Biochemist: The target is an anti-sigma factor antagonist, with this sequence: MDRGERNAEPGRVVLRPAGEIDMATAGEFEATLTEALHRPGVREVVVDLAAVRFLDSSGVRVLVHGVSVGRERDVTLRVTDPQPGVARVLRITGVNTLLGFADSDSDSDAGRPVARGWRGLD

The binder is a nanobody that starts as: EVQLLESGGGLVQPGGSLRLSCAASGFTSDLATESWVRQAPGKGPEWVSGIIVLLGITYYADSVKGRFTISRDNSKNTLYLQMNSLRAEDTAVYYCAREDYLSPYPGFHYRGQGTLVTVSS

Computed backbone of the complex, before any changes:
Amino acid sequence: MDRGERNAEPGRVVLRPAGEIDMATAGEFEATLTEALHRPGVREVVVDLAAVRFLDSSGVRVLVHGVSVGRERDVTLRVTDPQPGVARVLRITGVNTLLGFADSDSDSDAGRPVARGWRGLD
Amino acid sequence: EVQLLESGGGLVQPGGSLRLSCAASGFTSDLATESWVRQAPGKGPEWVSGIIVLLGITYYADSVKGRFTISRDNSKNTLYLQMNSLRAEDTAVYYCAREDYLSPYPGFHYRGQGTLVTVSS
């Protein structure tokens, strides 16, 4: 069957990194992401973060660079299923807004987390 | 010990300008956002502007777009808010606030004591 590959659809590539994305591993992740974004016929690259336990500044910079590459090539870069710690990093760095991962109130929340906590912690 | 200390508030006429500063000390990570939040008399807090420390990306409330500019000098660990074309409705106590990757929930931050901005004729 043409749809036997998991998450494979025409023009869509799914990447499933695992473990820690930090200074030691960010280069491998970047190479994989960049290859996918340059692949002929690709319109969307999805990075499934379900198996990623840790993401630091090195990993964030790779994702941000990937957004730029995607924009130049008219390819959408998205992320899915971050674990709680990784989700926090994406939110606090504003990367989730750039990637379209959490759209509605998260755009305002990237600039408003203090207002929500302000009442509860003052 | 971590601290945020605001300064630069004062009395200014409508149409005037002020530059607020927020000196940060004791923070060790750039996985953070820093914001200006204001509270006018009798009102709840209102988020004004934010910056993503790592990436330098800035955000503004609609009410201040085009009049206010947020910036950060990373070498001095100091956040700024340049406020131009001030209006009476900008009168408030202005706080700087920070959330980093260690914060236990969204909205839980370090916060300064605030600096008063009064815009009056």

What is the site like?

Structural biologist: The target's helices offer hydrophobic residues such as Val60, Val89 and Ile92 alongside Arg61, Arg88 and Arg91, and a loop adds Trp118. Numbering is sequential along each chain, not by an antibody scheme. The structures and outcomes are all predictions, with no measurements behind them.

Biochemist: What does swapping the binder's Tyr101 to Phe do in CDR3?

Structural biologist: That mutant scores far below the starting design. Tyr101 only grazes the target's Arg88, Val89 and Ile92, yet removing its hydroxyl leaves no reliably placed complex. Such faint contacts don't explain the drop.

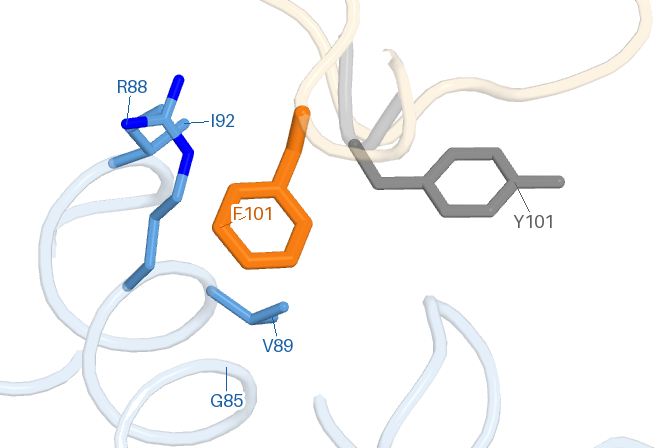
Tyr101 to Phe, with the old side chain gray, the new one orange, and target Arg88, Val89 and Ile92 blue. Throughout, dashed lines are the polar contacts of just the one model drawn; the text goes by what most predictions agree on, which may be fewer bonds.

Biochemist: And His109 to Asp, also in CDR3?

Structural biologist: It is predicted to be beneficial and becomes the incumbent, the design that further swaps build on. Histidine brushes target Leu121, whereas aspartate brushes Gly117. The binder shifts, and its Ile57 leaves target Leu98. A negative charge may suit this arginine-rich target loop, though no salt bridge appears.

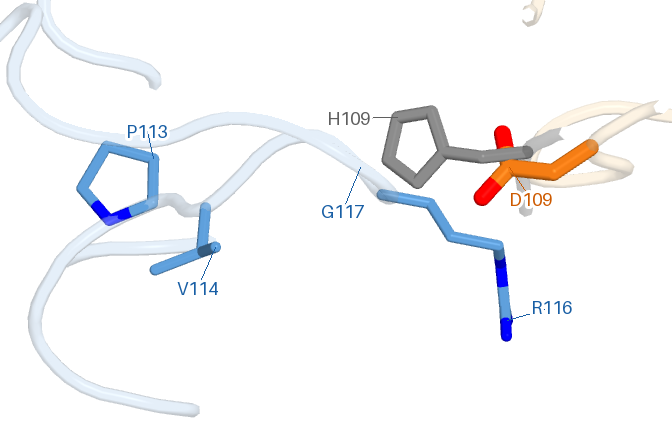
His109 to Asp beside target Pro113, Val114, Arg116 and Gly117.

Biochemist: With Asp109 in place, what about Thr33 to Leu in CDR1?

Structural biologist: It scores far below the incumbent. Either side chain rests against target Ile92, and binder Tyr101 gains packing on target Val89, so the contacts show no obvious cause. Perhaps the position needs something small or polar.

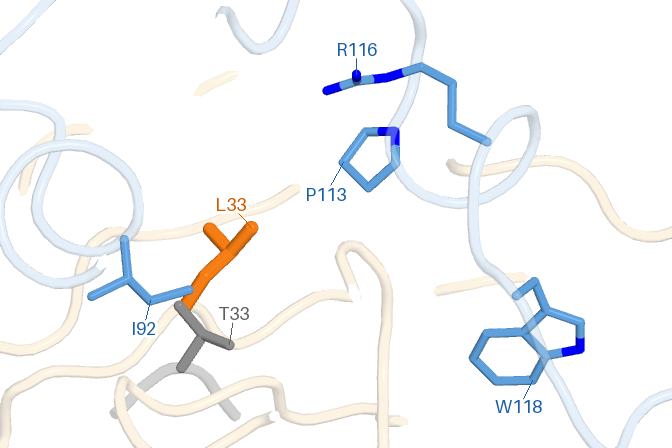
Thr33 to Leu near target Ile92, Pro113 and Trp118.

Biochemist: How does Asp30 to Ser fare in that loop?

Structural biologist: The swap is predicted to be strongly deleterious. Aspartate hydrogen-bonds to target Ser57, while with the shorter, uncharged serine the binder's placement is uncertain. Charge may matter, with target Arg61 nearby.

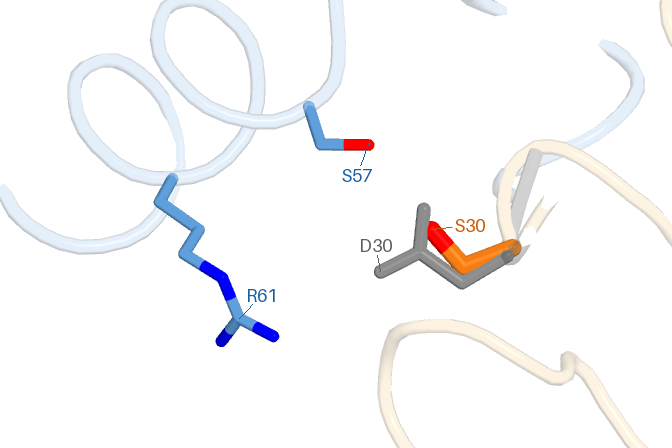
Asp30 to Ser, overlaid on the earlier pose, with target Ser57 and Arg61.

Biochemist: What about Ser103 to Gly in CDR3?

Structural biologist: That scores far below the incumbent. Ser103 makes a backbone hydrogen bond to target Arg88, and the mutant has no dependable pose. Glycine could make the same bond, so added loop flexibility is a plausible cause.

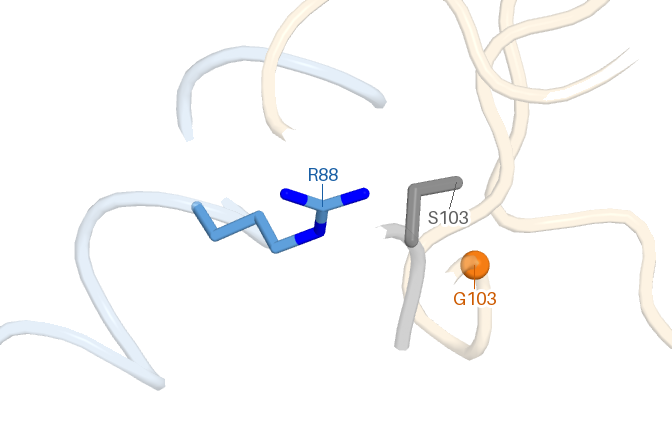
Ser103 to Gly beside target Arg88.

Biochemist: And Asp109 to Arg?

Structural biologist: Strongly deleterious, by prediction. Aspartate's light touch on target Gly117 gives way to an uncertain complex. With aspartate ahead of both histidine and arginine, repulsion from the target's arginines is a reasonable inference.

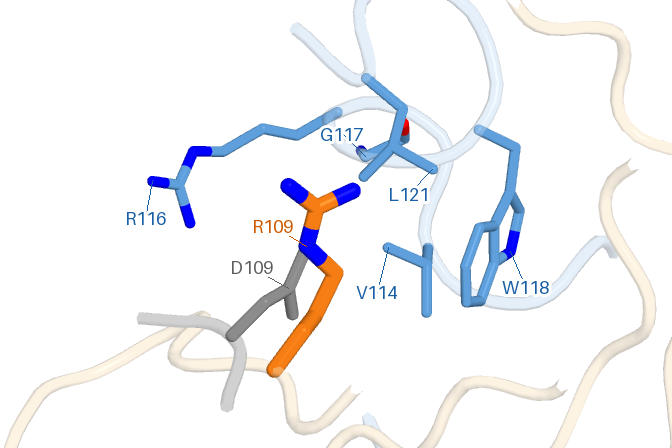
Asp109 to Arg near target Arg116, Gly117 and Trp118.

Biochemist: What does Glu99 to Leu do in CDR3?

Structural biologist: The mutant scores far below the incumbent. Glutamate forms a salt bridge with target Arg91 and lies against Ile92. Leucine offers hydrophobic surface but cannot pair with the charge, which may be why no convincing pose emerges.

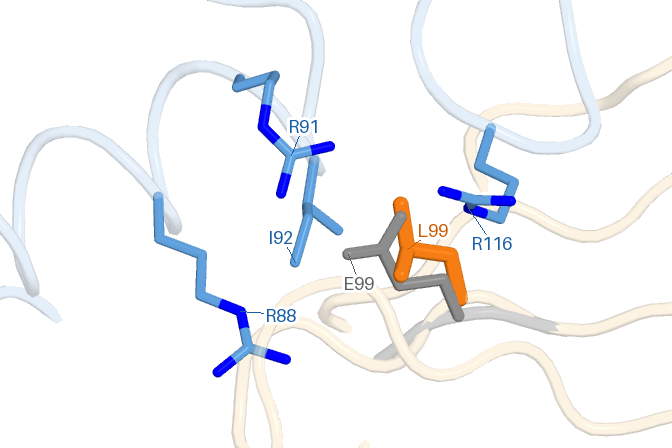
Glu99 to Leu, overlaid on the earlier pose, with target Arg88, Arg91 and Ile92.

Biochemist: In CDR2, how about Ile52 to Leu?

Structural biologist: It is predicted to be highly deleterious. Both isomers pack against target Thr93. Binder Leu31 and Leu54 also reach that threonine now, and binder Glu99 gains a salt bridge to target Arg88. These gains leave the result unexplained: more contacts need not mean a better design.

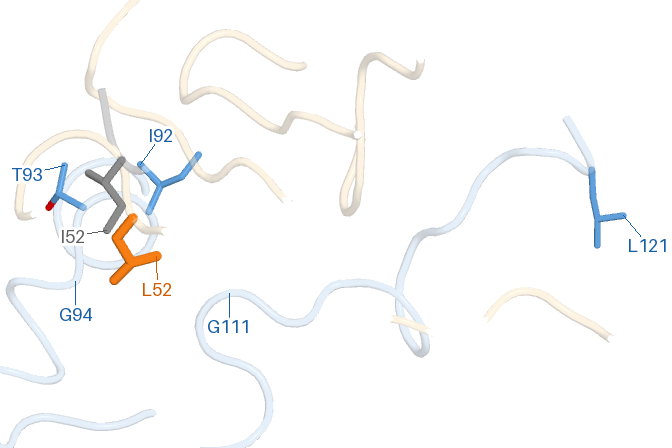
Ile52 to Leu beside target Ile92, Thr93 and Gly94.

Biochemist: Suppose Tyr101 to Glu comes with Pro106 to Gly in CDR3?

Structural biologist: The pair scores below the incumbent. Glu101 gains a backbone hydrogen bond to target Arg88, and glycine, like proline, skims Arg88 and Arg91. Binder Asp30 loses its bond to target Ser57, while binder Thr33 trades packing on target Ile92 for a bond to its backbone. Losing proline may loosen the loop, but neither swap is isolated.

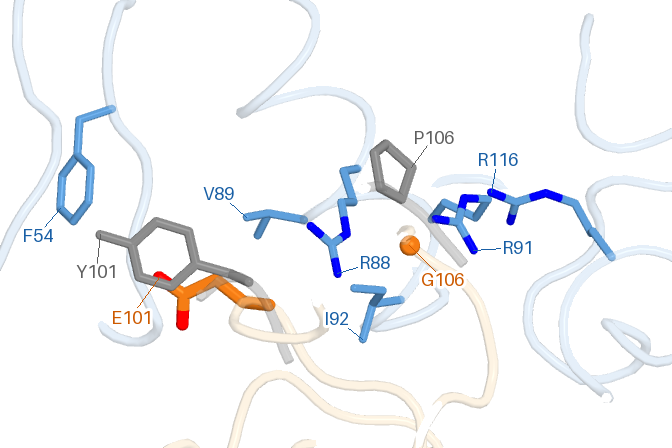
Tyr101 to Glu and Pro106 to Gly near target Arg88, Val89 and Arg91.

Biochemist: And Tyr59 to Ile in CDR2, with Tyr101 to Pro?

Structural biologist: Together they score far below the incumbent. Tyr59 has no persistent target contact and Tyr101 only faint ones, yet the mutant cannot be placed reliably. Proline might distort CDR3, although either swap could be responsible.

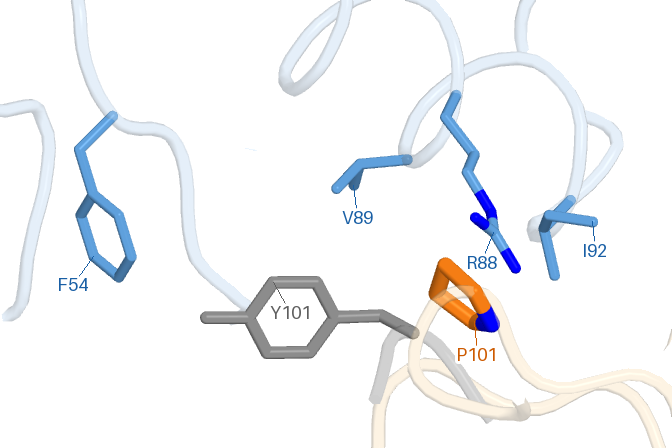
Tyr101 to Pro with target Phe54, Arg88, Val89 and Ile92.

Biochemist: What about Leu31 to Asn in CDR1, with Tyr59 to Phe?

Structural biologist: That combination is predicted to be strongly deleterious. Leu31 nestles against target Asp56, Ser57 and Val89, Tyr59 has no steady partner, and the mutant lacks a trustworthy pose. Polar asparagine may spoil the packing, but the two effects can't be separated.

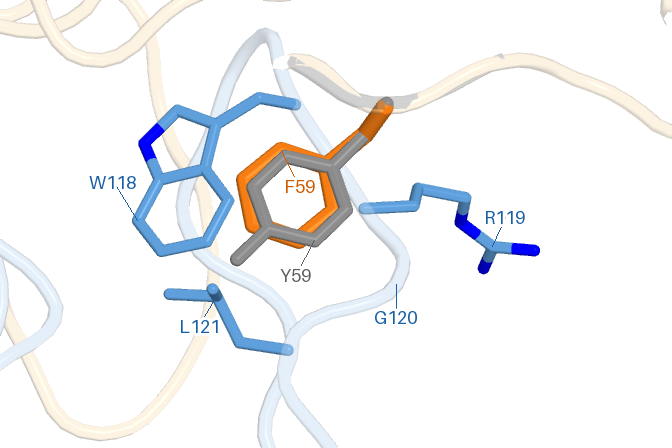
Tyr59 to Phe, overlaid on the earlier pose, with target Trp118, Arg119 and Leu121.

Biochemist: How do Tyr101 to Val and Pro106 to Ala fare together?

Structural biologist: They are predicted to be about neutral, so the incumbent stays. Val101 packs against target Val89 and bonds through its backbone to Arg88, which Ala106 just grazes. Binder Leu31 reaches target Thr93, and binder Glu99 pairs with target Arg88. The binder's Asp30 exchanges its bond to target Ser57 for a salt bridge with Arg61. Apparently tyrosine and proline are replaceable, at least together.

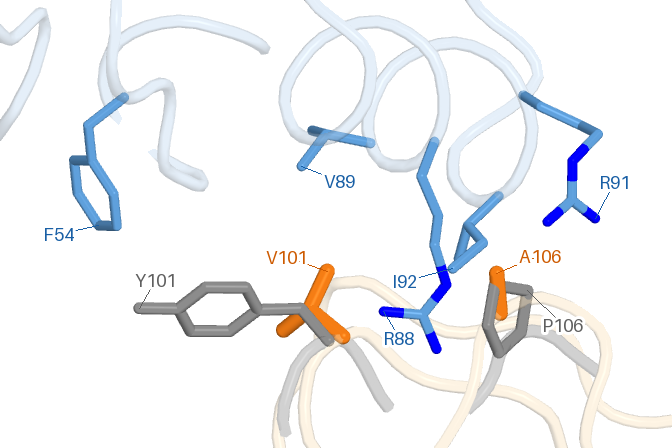
Tyr101 to Val and Pro106 to Ala near target Arg88, Val89 and Arg91.

Biochemist: And Asp30 to Thr?

Structural biologist: This mutant scores far below the incumbent. Threonine brushes target Ser57 without the hydrogen bond. Binder Leu54 loses contact with target Arg61, though binder Tyr101 gains packing on target Val89. Both uncharged replacements do badly, which suggests the carboxylate matters.

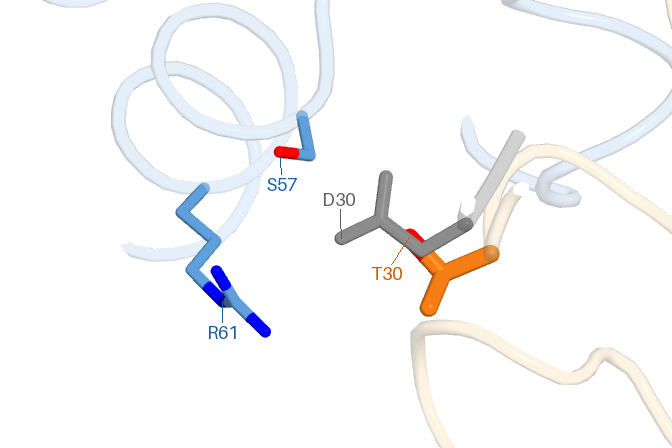
Asp30 to Thr beside target Ser57 and Arg61.

Biochemist: What does Ser35 to Leu do in CDR1?

Structural biologist: The predicted effect is strongly deleterious. Neither residue steadily touches the target, and the only gain is binder Tyr59 against target Arg112. The contacts offer no explanation, but leucine might crowd the nanobody's own structure.

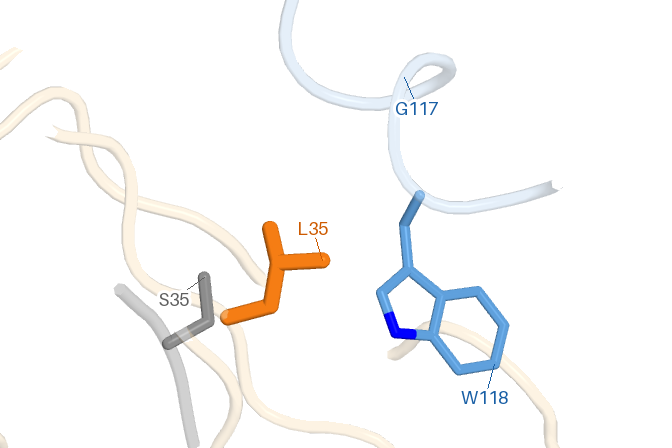
Ser35 to Leu with target Gly117 and Trp118.

Biochemist: How about Leu31 to Thr?

Structural biologist: It scores far below the incumbent. Leucine's packing against target Asp56, Ser57 and Val89 gives way to an unresolved pose. As a lone swap, this is clearer evidence that the position favors a longer, hydrophobic side chain.

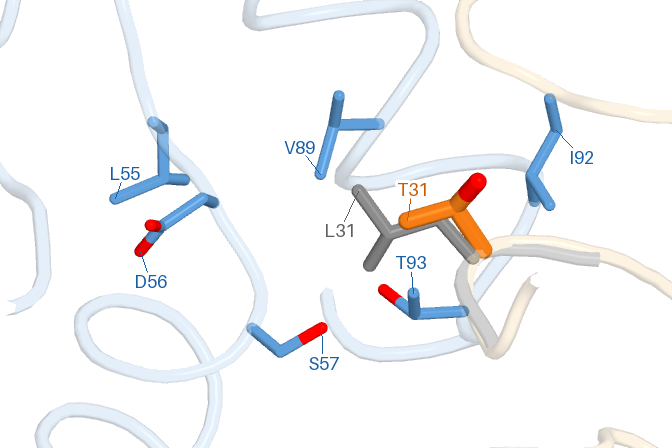
Leu31 to Thr, overlaid on the earlier pose, with target Asp56, Ser57 and Val89.

Biochemist: And Tyr101 to Asp with Tyr105 to Asp, both in CDR3?

Structural biologist: The pair scores above the incumbent and replaces it. Position 101 still skims target Arg88, Val89 and Ile92, and position 105 keeps its backbone bond to Arg88. Binder Leu31 gains packing on target Thr93, as does binder Tyr59 on target Arg112. Binder Thr33 switches from packing on target Ile92 to bonding with its backbone, and binder Asp30 loses its bond to target Ser57, so that bond seems dispensable. Negative charge near the target's arginines may help, but neither swap earns sole credit, and the earlier pair containing Glu101 warns that charge is no guarantee.

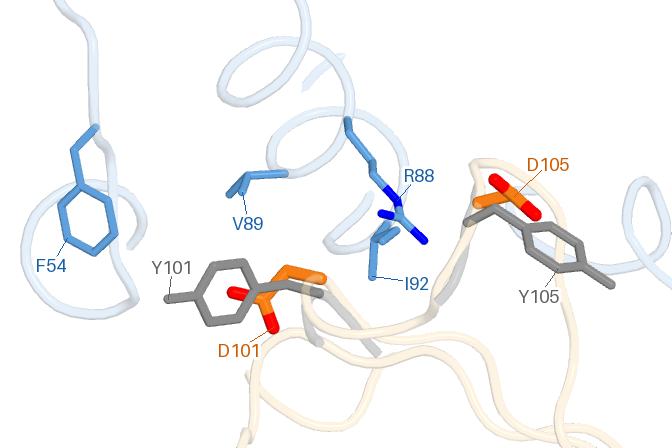
Tyr101 to Asp and Tyr105 to Asp near target Arg88, Val89 and Ile92.

Biochemist: On that background, what about Ile52 to Ser?

Structural biologist: It is predicted to be beneficial and is kept. Serine still lies against target Thr93 and adds a hydrogen bond to its backbone. Binder Leu55 now packs against target Thr93 and Val95, and binder Ile57 against target Gly94, while binder Trp47 leaves target Ala115. A small hydroxyl side chain may let CDR2 settle closer, making a bond that isoleucine and leucine side chains cannot.

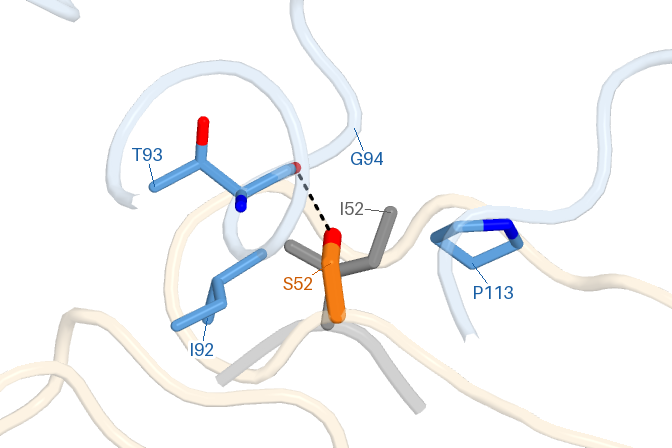
Ile52 to Ser beside target Ile92, Thr93 and Gly94.

Biochemist: Which design is best overall?

Structural biologist: The one carrying Ile52 to Ser, Tyr101 to Asp, Tyr105 to Asp and His109 to Asp. It scores far above the start, with a confidently predicted interface. Its sequence is: EVQLLESGGGLVQPGGSLRLSCAASGFTSDLATESWVRQAPGKGPEWVSGISVLLGITYYADSVKGRFTISRDNSKNTLYLQMNSLRAEDTAVYYCAREDDLSPDPGFDYRGQGTLVTVSS

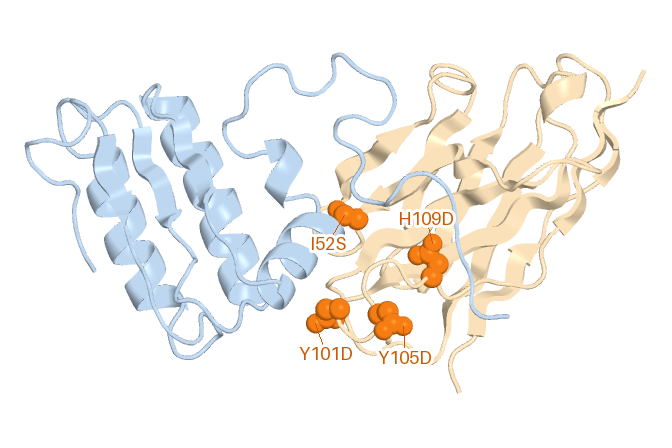
The whole final complex, with the target pale blue, the binder pale orange and the changed side chains as orange spheres.

Biochemist: So what does this target want from a binder?

Structural biologist: The predictions favor hydrophobic packing combined with an acidic CDR3. Binder Leu31, Leu54, Leu55 and Ile57 cover the target's helices, while framework residues including Val37, Pro45 and Tyr95 meet target Trp118, though among these only Leu31 is probed by swaps. Binder Glu99 pairs with target Arg88 and Arg91, and the CDR3 backbone at 100, 103 and 105 also holds Arg88.

On the binder, they favor small hydroxyl side chains at 33 and 52 to bond with the target's backbone, and aspartate at 30, at 109, and jointly at 101 and 105. They disfavor leucine at 33, 35 or 52, a polar residue at 31, losing the acid at 30 or 99, phenylalanine at 101, glycine at 103 and arginine at 109.